The target was large ribosomal subunit protein uL22c from Cryptomeria japonica.

Target sequence: MNRASTRKIRAVAKHVRMSSNKARRVAHQLRGCTYMEALSILNWMPHRACYPILKVLRSAAANAYHNMGIDKGFLFVLMAEVNEGPIFKRFRPRARGRGYPIQKPTCHISITLEDVTDSNSIMVKK

Starting antibody Fv, numbered sequentially along each chain: VH: QVQLVQSGAEVKKPGASVKVSCKAFGYTFTSRSMHWVRQAPGQGLEWVGWIFLNSGFANYAQKFQGRVTMTRDTSISTAYMELSRLRSDDTAVYYCARYRGGPLALKIWGQGTMVTVSS VL: DIQMTQSPSSVSASVGDRVTIACRASESISNVLNWYQQRPGKAPQLLIYAASRLQSGVPSRFSGSGSGTDFTLTINSLQPEDFATYYCQQGRKLPLTFGGGTKLEIK

Modelled complex:
């Protein structure tokens, strides 16, 4: 049976403690890669954002295998998105016992994988 | 449709460098990876490494780490592989290849570039 | 690295014969296994991907089977143009690795 339908698997990490801009810079590098190529990129890049993105990527692949029987060798990174999360306000302690306000940004990381076993083309969204 | 055309054969002495080009026709060059595979005379196929054409990120098989550099020039739809400190056992045909839509199944191959390393 | 072992290293057969080529992976690669045909002086050409799926334009006399570690390529009713070397390749992990090849000689 030949199917033109796409099977998509998504995973999300919410409230990751980093700015959306930092995470987005790394996530953008993954679009248009196979899963294995994305792993290679994330293991190479010396960015703090790689670890939480790697966790989301692996979670999506595990979901694909568990829920749909799709081996990770057939997965393609269709979308890697980062959205702004809440900004937490905190006080930084000082030597004189007083704090001052600081802002701690968060973001939400979303990765969508696609099964491309039967596809002759891969769609990449910017 | 999609075609990969490689640069011509090269003869080099040990210790030199070689830069092989691979020009893509009839397809969007960026947003895909390019893989490089070599084949010594009378022997099997050996993966050298890959480059993601959009970003220029590249990664290499361990045995080539430190001697190979993969680059691209998106304005002319061309990928490059440069191998330095050549040895006689680097004599091989070097292929560029890319997958299309599937797993890492290399559908589209260049014609190959023979690199001969001899004293 | 995943090692790929092909057998036999060569086979001699007549036009019309059925030929089977085996490929074994050193660890499970699920069905992420590809087959290539390489004619003398030419680049390899993809025959089969995902263990059993024929690439567009490949004659139906070619078929592939297997999953996990053991795979086969079968050519039914061998034709003169099938004289070539055949390679298996796993696409499950980087580095990509290939079998040692099987040279098919037609009597």
């Amino acid at each position: 049976m030949n199917r033109a339908s796409t099977r998509k698997i998504r995973a999300v990490a919410k409230h990751v403690r980093m700015s959306s801009n930092k995470a987005r810079r790394v996530a953008h590098q993954l679009r248009g890669c196979t899963y294995m190529e994305a792993l290679s990129i994330l293991n190479w890049m010396p960015h703090r954002a790689c670890y939480p993105i790697l966790k989301v990527l692996r979670s999506a692949a595990a979901n694909a295998y568990h829920n749909m029987g799709i081996d990770k060798g057939f997965l393609f990174v269709l979308m890697a998105e980062v959205n702004e999360g809440p900004i937490f306000k905190r006080f930084r302690p000082r030597a004189r016992g007083r704090g001052y306000p600081i802002q701690k940004p968060t973001c939400h990381i979303s990765i969508t994988l696609e099964d491309v076993t039967d596809s002759n083309s891969i769609m990449v969204k910017k | 449709q999609v075609q990969l055309v490689q640069s011509g054969a090269e003869v080099k002495k040990p210790g030199a460098s070689v830069k092989v080009s691979c020009k893509a026709f009839g397809y969007t060059f960026t947003s895909r990876s390019m893989h490089w595979v070599r084949q010594a005379p009378g022997q099997g196929l050996e993966w050298v490494g890959w480059i993601f054409l959009n970003s220029g990120f590249a990664n290499y098989a361990q045995k080539f780490q430190g001697r190979v550099t993969m680059t691209r020039d998106t304005s002319i739809s061309t990928a490059y592989m440069e191998l330095s400190r050549l040895r006689s056992d680097d004599t091989a045909v070097y292929y560029c290849a890319r997958y299309r839509g599937g797993p890492l199944a290399l559908k589209i191959w260049g014609q190959g570039t023979m690199v001969t390393v001899s004293s | 690295d995943i090692q790929m072992t092909q057998s036999p290293s060569s086979v001699s057969a007549s036009v019309g014969d059925r030929v089977t080529i085996a490929c074994r992976a050193s660890e499970s690669i699920s069905n992420v296994l590809n087959w290539y045909q390489q004619r003398p002086g030419k680049a390899p050409q993809l025959l089969i991907y995902a263990a059993s799926r024929l690439q567009s334009g490949v004659p139906s006399r070619f078929s592939g089977s297997g999953s996990g570690t053991d795979f086969t390529l079968t050519i039914n009713s061998l034709q003169p143009e099938d004289f070539a070397t055949y390679y298996c390749q796993q696409g499950r992990k980087l580095p990509l690795t290939f079998g040692g090849g099987t040279k098919l000689e037609i009597k």

All structures and binding effects described here were computed, not measured.

The first trial changed VH serine 33 to arginine, VH glycine 101 to leucine and VH leucine 104 to histidine. The serine had hydrogen-bonded to target Glu37, while the other two only grazed the target. Predicted binding was greatly reduced, and no reliable pose emerged. Arginine may have been too bulky for the serine's site, though any of the three could have been responsible.

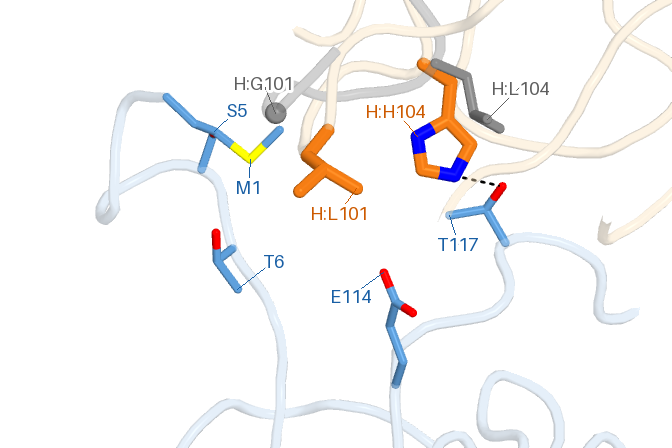
VH glycine 101 to leucine and leucine 104 to histidine near target Glu114 and Thr117, with the old binder overlaid on the new pose (old side chains gray, new orange, target blue). Dashes in these pictures mark polar contacts in a single prediction; the text goes by what most predictions agree on, which may be fewer bonds.

The second trial changed VH phenylalanine 57 to tyrosine and VL leucine 94 to tyrosine. The phenylalanine had rested against target Ser40, Ile41 and Trp44, and the leucine against Glu37. This variant ranked worse than the starting design, still the incumbent. Its pose was uncertain, so a poorly accommodated hydroxyl is only a guess at the cause.

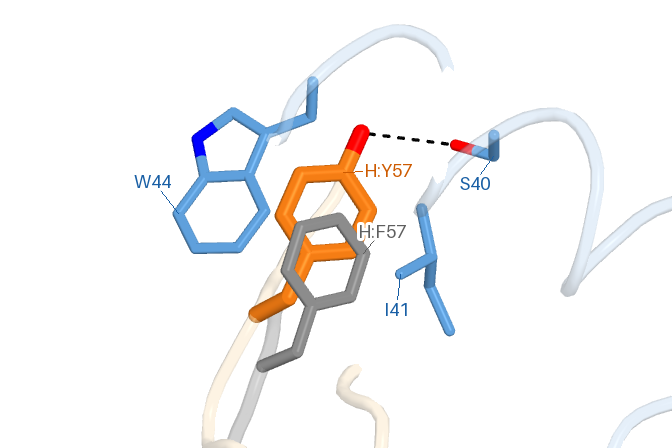
VH phenylalanine 57 to tyrosine, with target Ser40, Ile41 and Trp44.

Next came VH phenylalanine 52 to methionine and VL arginine 53 to asparagine. The ring had covered target Gly32 and Cys33, and the arginine had touched Thr117 and formed a salt bridge with Asp118. Predicted binding was essentially unchanged, and the incumbent stayed. Methionine contacted target Cys33 and Ile41, while asparagine only brushed Thr117. Neither the ring nor the bridge seemed indispensable, although new contacts elsewhere may have compensated.

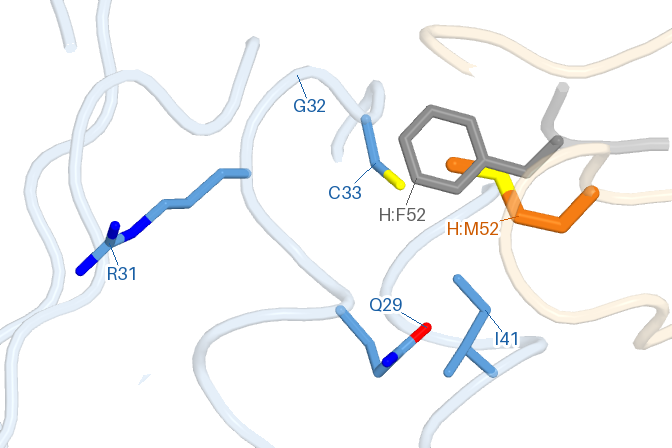
VH phenylalanine 52 to methionine, with target Gly32, Cys33 and Ile41.

The fourth trial paired VH histidine 35 to arginine with VL arginine 92 to serine. The histidine had hydrogen-bonded to target Glu37, and the VL arginine had bridged to Asp71 while lying near the like charge of Lys72. The pair probably underperformed in silico and was dropped. VH Arg35 formed a salt bridge with target Glu37, but the Asp71 bridge vanished, the pose shifted, and VH Phe57 lost target Ser40 and Trp44. Those losses may have outweighed the gain.

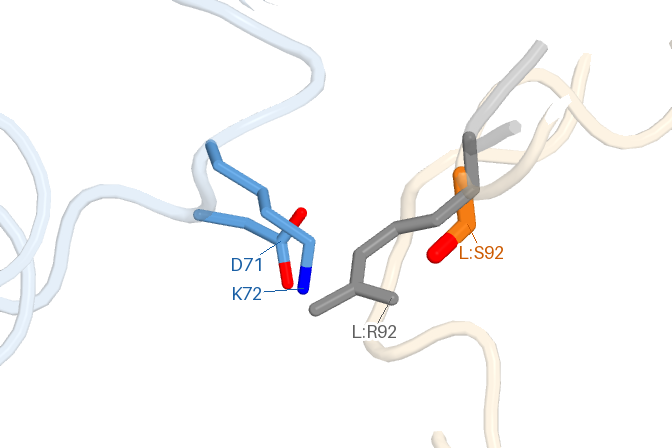
VL arginine 92 to serine, with target Asp71 and Lys72.

The fifth trial changed VH glycine 101 to tyrosine and VL leucine 94 to phenylalanine. The glycine had scarcely reached target Val116 and Ser119, and the leucine had leaned on Glu37. The design ranked better and became the incumbent. Tyrosine packed against target Ser119, and phenylalanine spanned Met36 and Glu37. Both rings plausibly filled unused space, though their contributions could not be separated.

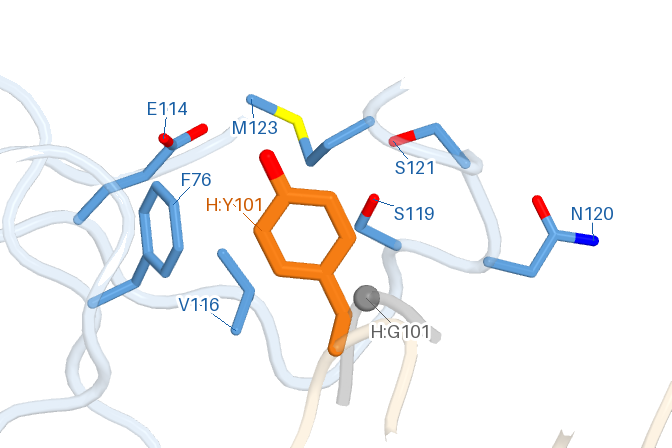
VH glycine 101 to tyrosine, with target Phe76, Glu114, Val116 and Ser119.

The sixth trial combined VL asparagine 31 to leucine, beside target Phe74, with VL phenylalanine 94 to leucine, over Met36 and Glu37. Predicted binding was reduced. VL Leu31 kept the contact with target Phe74, but VL Leu94 only skimmed Met36 and Ser40. That fit a benefit from the larger ring, although VL Arg53 also lost its bridge to target Asp118.

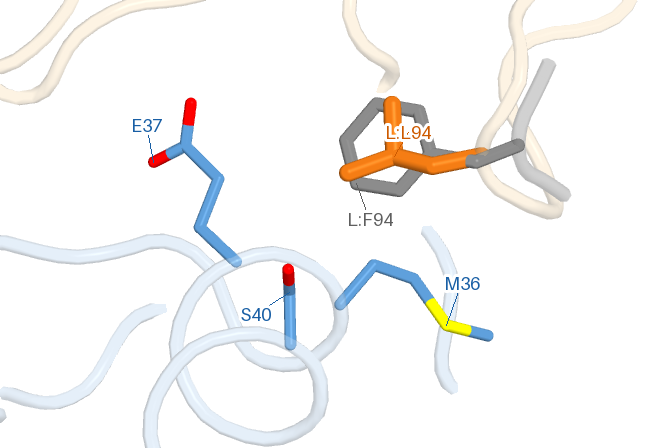
VL phenylalanine 94 to leucine, with target Met36, Glu37 and Ser40.

Three VL substitutions followed: valine 32 to serine, arginine 53 to lysine and arginine 92 to aspartate. The valine had sat on target Gly73 and Phe74, and the arginines had paired with Asp118 and Asp71, respectively. The variant ranked about level and was not kept. In a shifted pose, the serine made little contact, the lysine reached target Phe74, and the aspartate bridged to Lys72. With opposite charges side by side, this target loop apparently offered a partner for either sign.

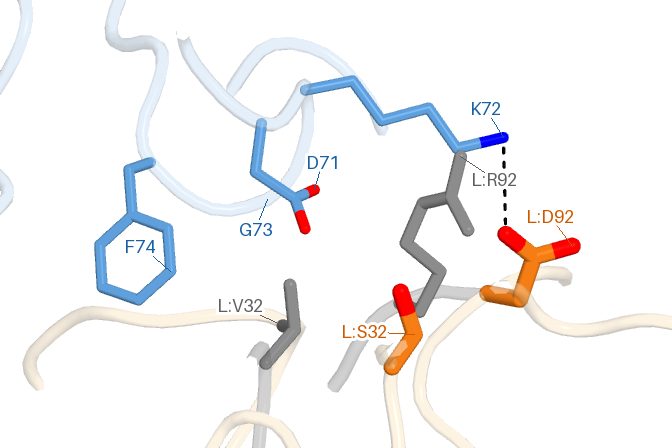
VL arginine 92 to aspartate and valine 32 to serine, with target Asp71 through Phe74.

The eighth trial changed VH arginine 32 to isoleucine and VL arginine 53 to histidine. The former had grazed target Gly32, and the latter had engaged Thr117 and Asp118. The design underperformed in silico. Isoleucine remained peripheral, while histidine traded the salt bridge for a hydrogen bond to target Asn120. Since earlier variants had tolerated losing that bridge, packing lost elsewhere, including VH Phe57 against target Trp44, may have mattered more.

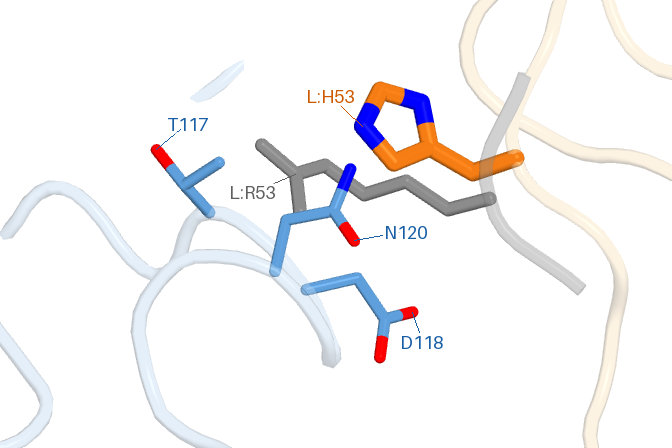
VL arginine 53 to histidine, with target Thr117, Asp118 and Asn120.

The ninth trial changed VH asparagine 54 to lysine and VH arginine 100 to lysine. The asparagine had made no lasting contact, and the arginine had brushed target Ser121 and Ile122. Predicted binding was slightly improved, and both substitutions were carried forward. VH Lys54 just reached target His28 and Arg31, and VH Lys100 had no consistent partner. These contacts did not explain the gain.

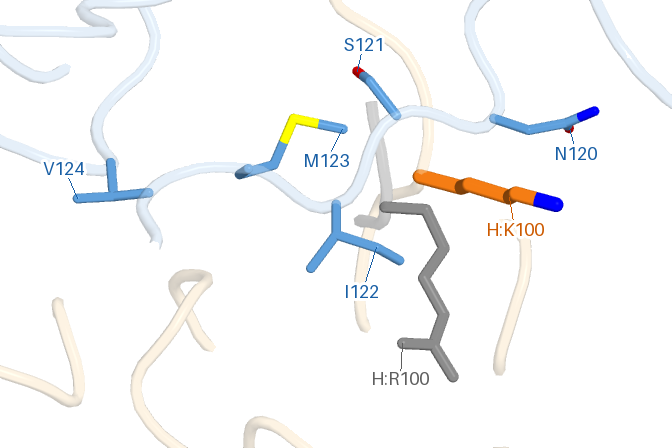
VH arginine 100 to lysine, with target Asn120 through Val124.

The tenth trial changed VH tyrosine 99 to arginine, VH proline 103 to leucine and VL arginine 53 to lysine. The tyrosine had lain against target Thr34 and Glu37, hydrogen-bonding to the latter. The proline had touched target Phe74, and the arginine had grazed Thr117. This design ranked far better and became the incumbent.

VH Arg99 retained the tyrosine's packing, formed a salt bridge with target Glu37 and hydrogen-bonded to the Gly32 backbone. VH Leu103 reached both Phe74 and Val116 of the target, while VL Lys53 stayed marginal. VH Tyr101 also gained a hydrogen bond to target Glu114. Charge pairing and fuller hydrophobic coverage were plausible reasons, but neither was tested alone.

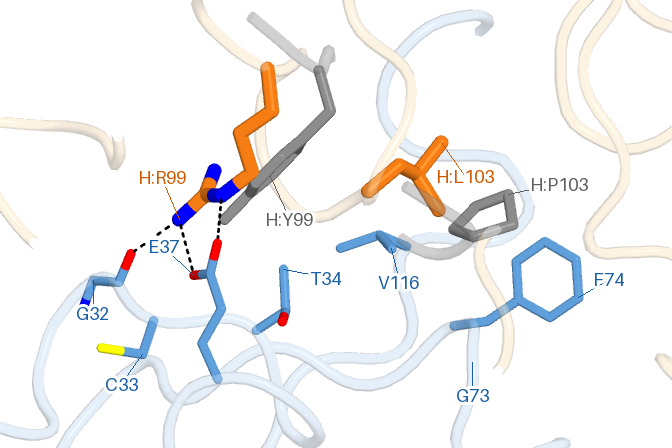
VH tyrosine 99 to arginine and proline 103 to leucine, with target Gly32, Thr34, Glu37, Phe74 and Val116.

Then came VH lysine 54 to asparagine, VH tyrosine 101 to isoleucine and VL phenylalanine 94 to tyrosine. In the incumbent, the lysine hydrogen-bonded to the backbone of target His28, the tyrosine engaged Phe76 and Glu114, and the phenylalanine covered Met36, Glu37 and Ser40. The variant ranked worse. The hydrogen bonds to target His28 and Glu114 disappeared, isoleucine met Ser121, Met123 and Val124 instead, and VL Tyr94 retained only target Met36. Each loss could have contributed.

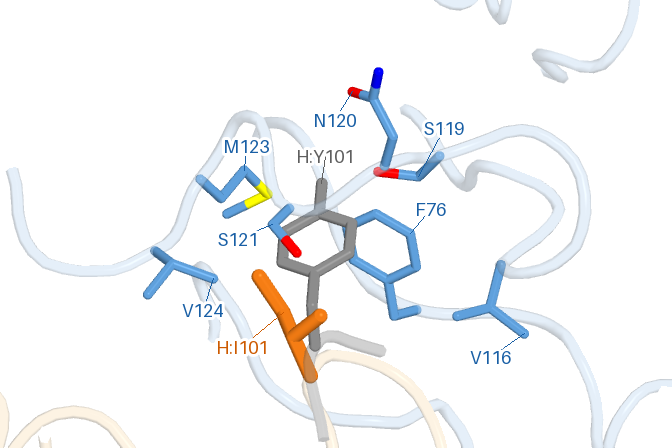
VH tyrosine 101 to isoleucine, with target Phe76, Ser121, Met123 and Val124.

The twelfth trial combined VH tyrosine 101 to isoleucine with VL valine 32 to serine and VL arginine 92 to aspartate. The tyrosine had contacted target Phe76 and Glu114, and the VL pair the loop from Asp71 to Phe74. Predicted binding was reduced. Isoleucine and serine made only glancing contacts, and aspartate bridged to target Lys72 but sat near the negative Asp71. Both VL substitutions had appeared in a neutral trial, which cast suspicion on losing the tyrosine, though the background differed.

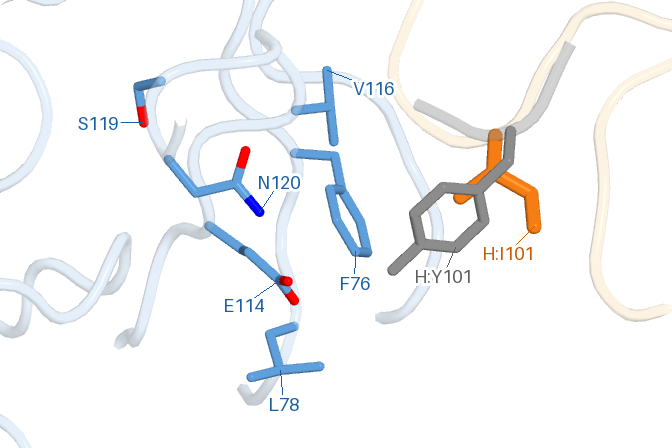
VH tyrosine 101 to isoleucine, with target Phe76, Glu114 and Val116.

The thirteenth trial changed VH leucine 106 to phenylalanine and VL valine 32 to alanine. The leucine had lacked a stable target contact, and the valine had covered target Gly73 and Phe74. The design performed about equally in silico, so the incumbent remained. The new ring found no steady partner either, and alanine still touched target Phe74, which may have been enough.

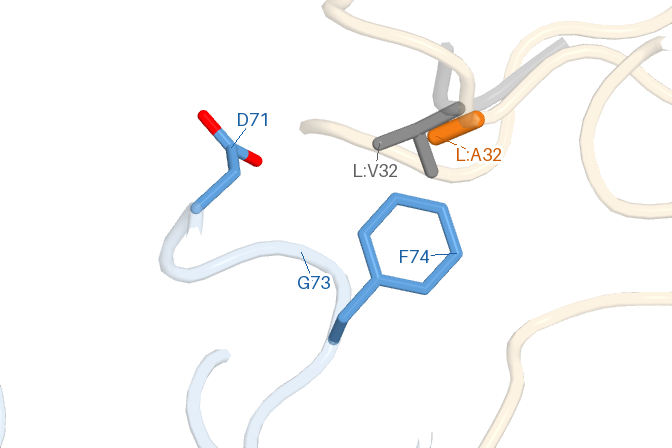
VL valine 32 to alanine, with target Asp71, Gly73 and Phe74.

The fourteenth trial changed VH phenylalanine 57 to serine, VL serine 30 to arginine and, in the framework, VL tyrosine 49 to threonine. The phenylalanine had covered target Ser40, Ile41 and Trp44, the serine had touched Asp71, and the tyrosine had brushed Ser121. The variant ranked far worse and could not be placed reliably. Removing a ring from a largely hydrophobic helix face was a likely, but unisolated, cause.

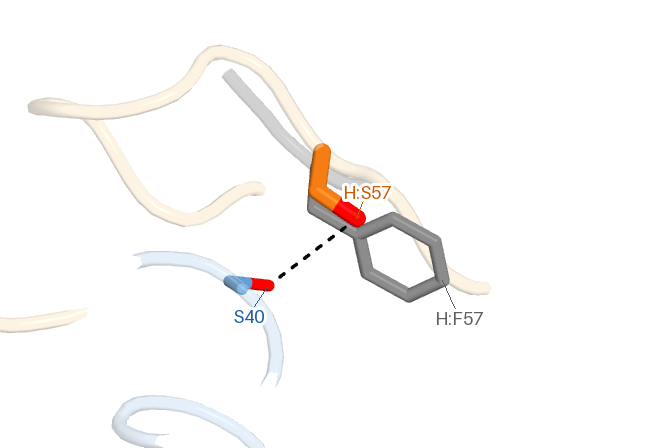
VH phenylalanine 57 to serine near target Ser40, with the old binder overlaid on the new pose.

The fifteenth trial changed VH serine 31 to glutamine and VL serine 30 to tyrosine. The first serine had grazed target Gly32, and the second had rested on Asp71. The pair underperformed the incumbent in silico. Tyrosine kept the contact with target Asp71, and glutamine hydrogen-bonded to the backbone of target Lys125 and Lys126, while VH Lys54 lost its bond to target His28. Contacts with a possibly mobile chain end may have been worth little.

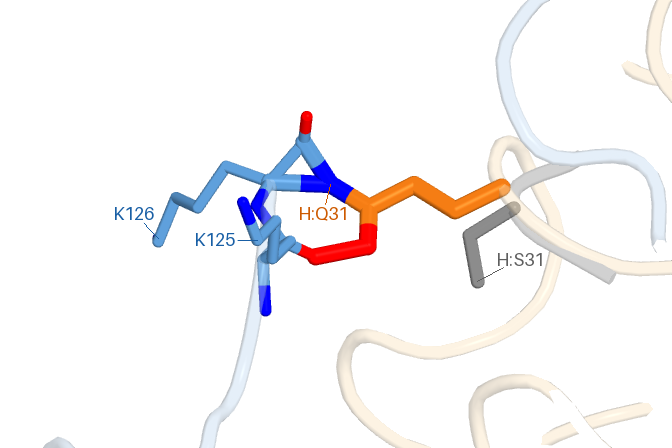
VH serine 31 to glutamine, with target Lys125 and Lys126.

The sixteenth trial changed VH phenylalanine 57 to glutamine and VH leucine 103 to tryptophan. The phenylalanine had lain on target Ser40, Ile41 and Trp44, and the leucine on Phe74 and Val116. Predicted binding was sharply reduced, with no dependable pose. Polar glutamine may have suited the helix face poorly, tryptophan may have been too large, or both.

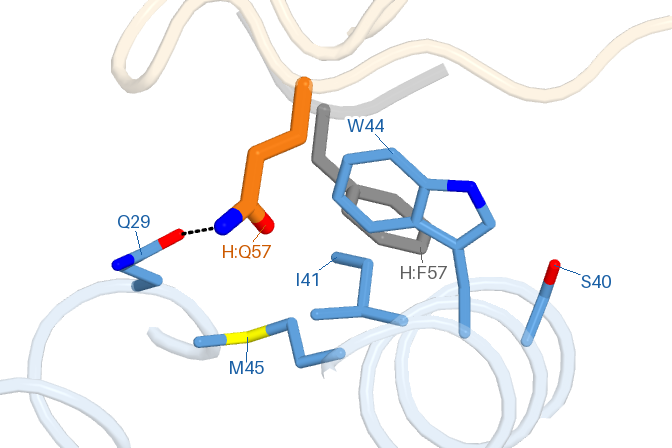
VH phenylalanine 57 to glutamine, with target Ser40, Ile41 and Trp44.

The best design overall came from the tenth trial and ranked far better than the start. It carried Lys54, Arg99, Lys100, Tyr101 and Leu103 in VH, and Lys53 and Phe94 in VL.

Final sequence: VH: QVQLVQSGAEVKKPGASVKVSCKAFGYTFTSRSMHWVRQAPGQGLEWVGWIFLKSGFANYAQKFQGRVTMTRDTSISTAYMELSRLRSDDTAVYYCARRKYGLLALKIWGQGTMVTVSS VL: DIQMTQSPSSVSASVGDRVTIACRASESISNVLNWYQQRPGKAPQLLIYAASKLQSGVPSRFSGSGSGTDFTLTINSLQPEDFATYYCQQGRKFPLTFGGGTKLEIK

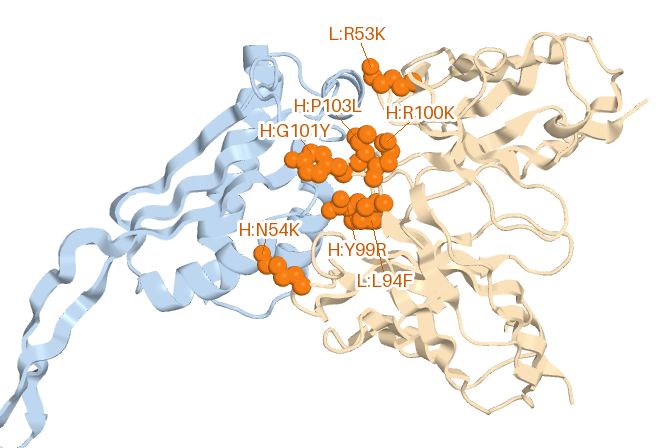
The whole final complex, with the target pale blue, the binder pale orange and the substituted side chains as orange spheres.

Because substitutions always came in groups, the preferences at single positions remain inferences. The predictions favored polar partners around target Glu37, with a small hydrogen-bonding serine at VH 33 and a salt-bridging arginine at VH 99. Along the same target helix they favored aromatic cover: VH Trp50 over Glu37 and Ile41, VH Phe57 over Ser40, Ile41 and Trp44, and VL Phe94 over Met36, Glu37 and Ser40.

On the neighboring surface, they favored a medium-sized hydrophobic side chain at VH 103 for target Phe74 and Val116, and a tyrosine at VH 101 that could both pack against target Phe76 and hydrogen-bond to Glu114. VH Lys54 added a backbone hydrogen bond at target His28. VH 52 and VL 32, 53 and 92 tolerated change in some combinations.

The predictions argued against polar replacements for VH Phe57, isoleucine at VH 101, and leucine or tyrosine in place of VL Phe94, and more tentatively against very bulky residues at VH 33 and 103. Extra contacts with the target's C-terminal tail brought no predicted gain, so the priority was to keep the Glu37 helix and the Phe74 patch well covered.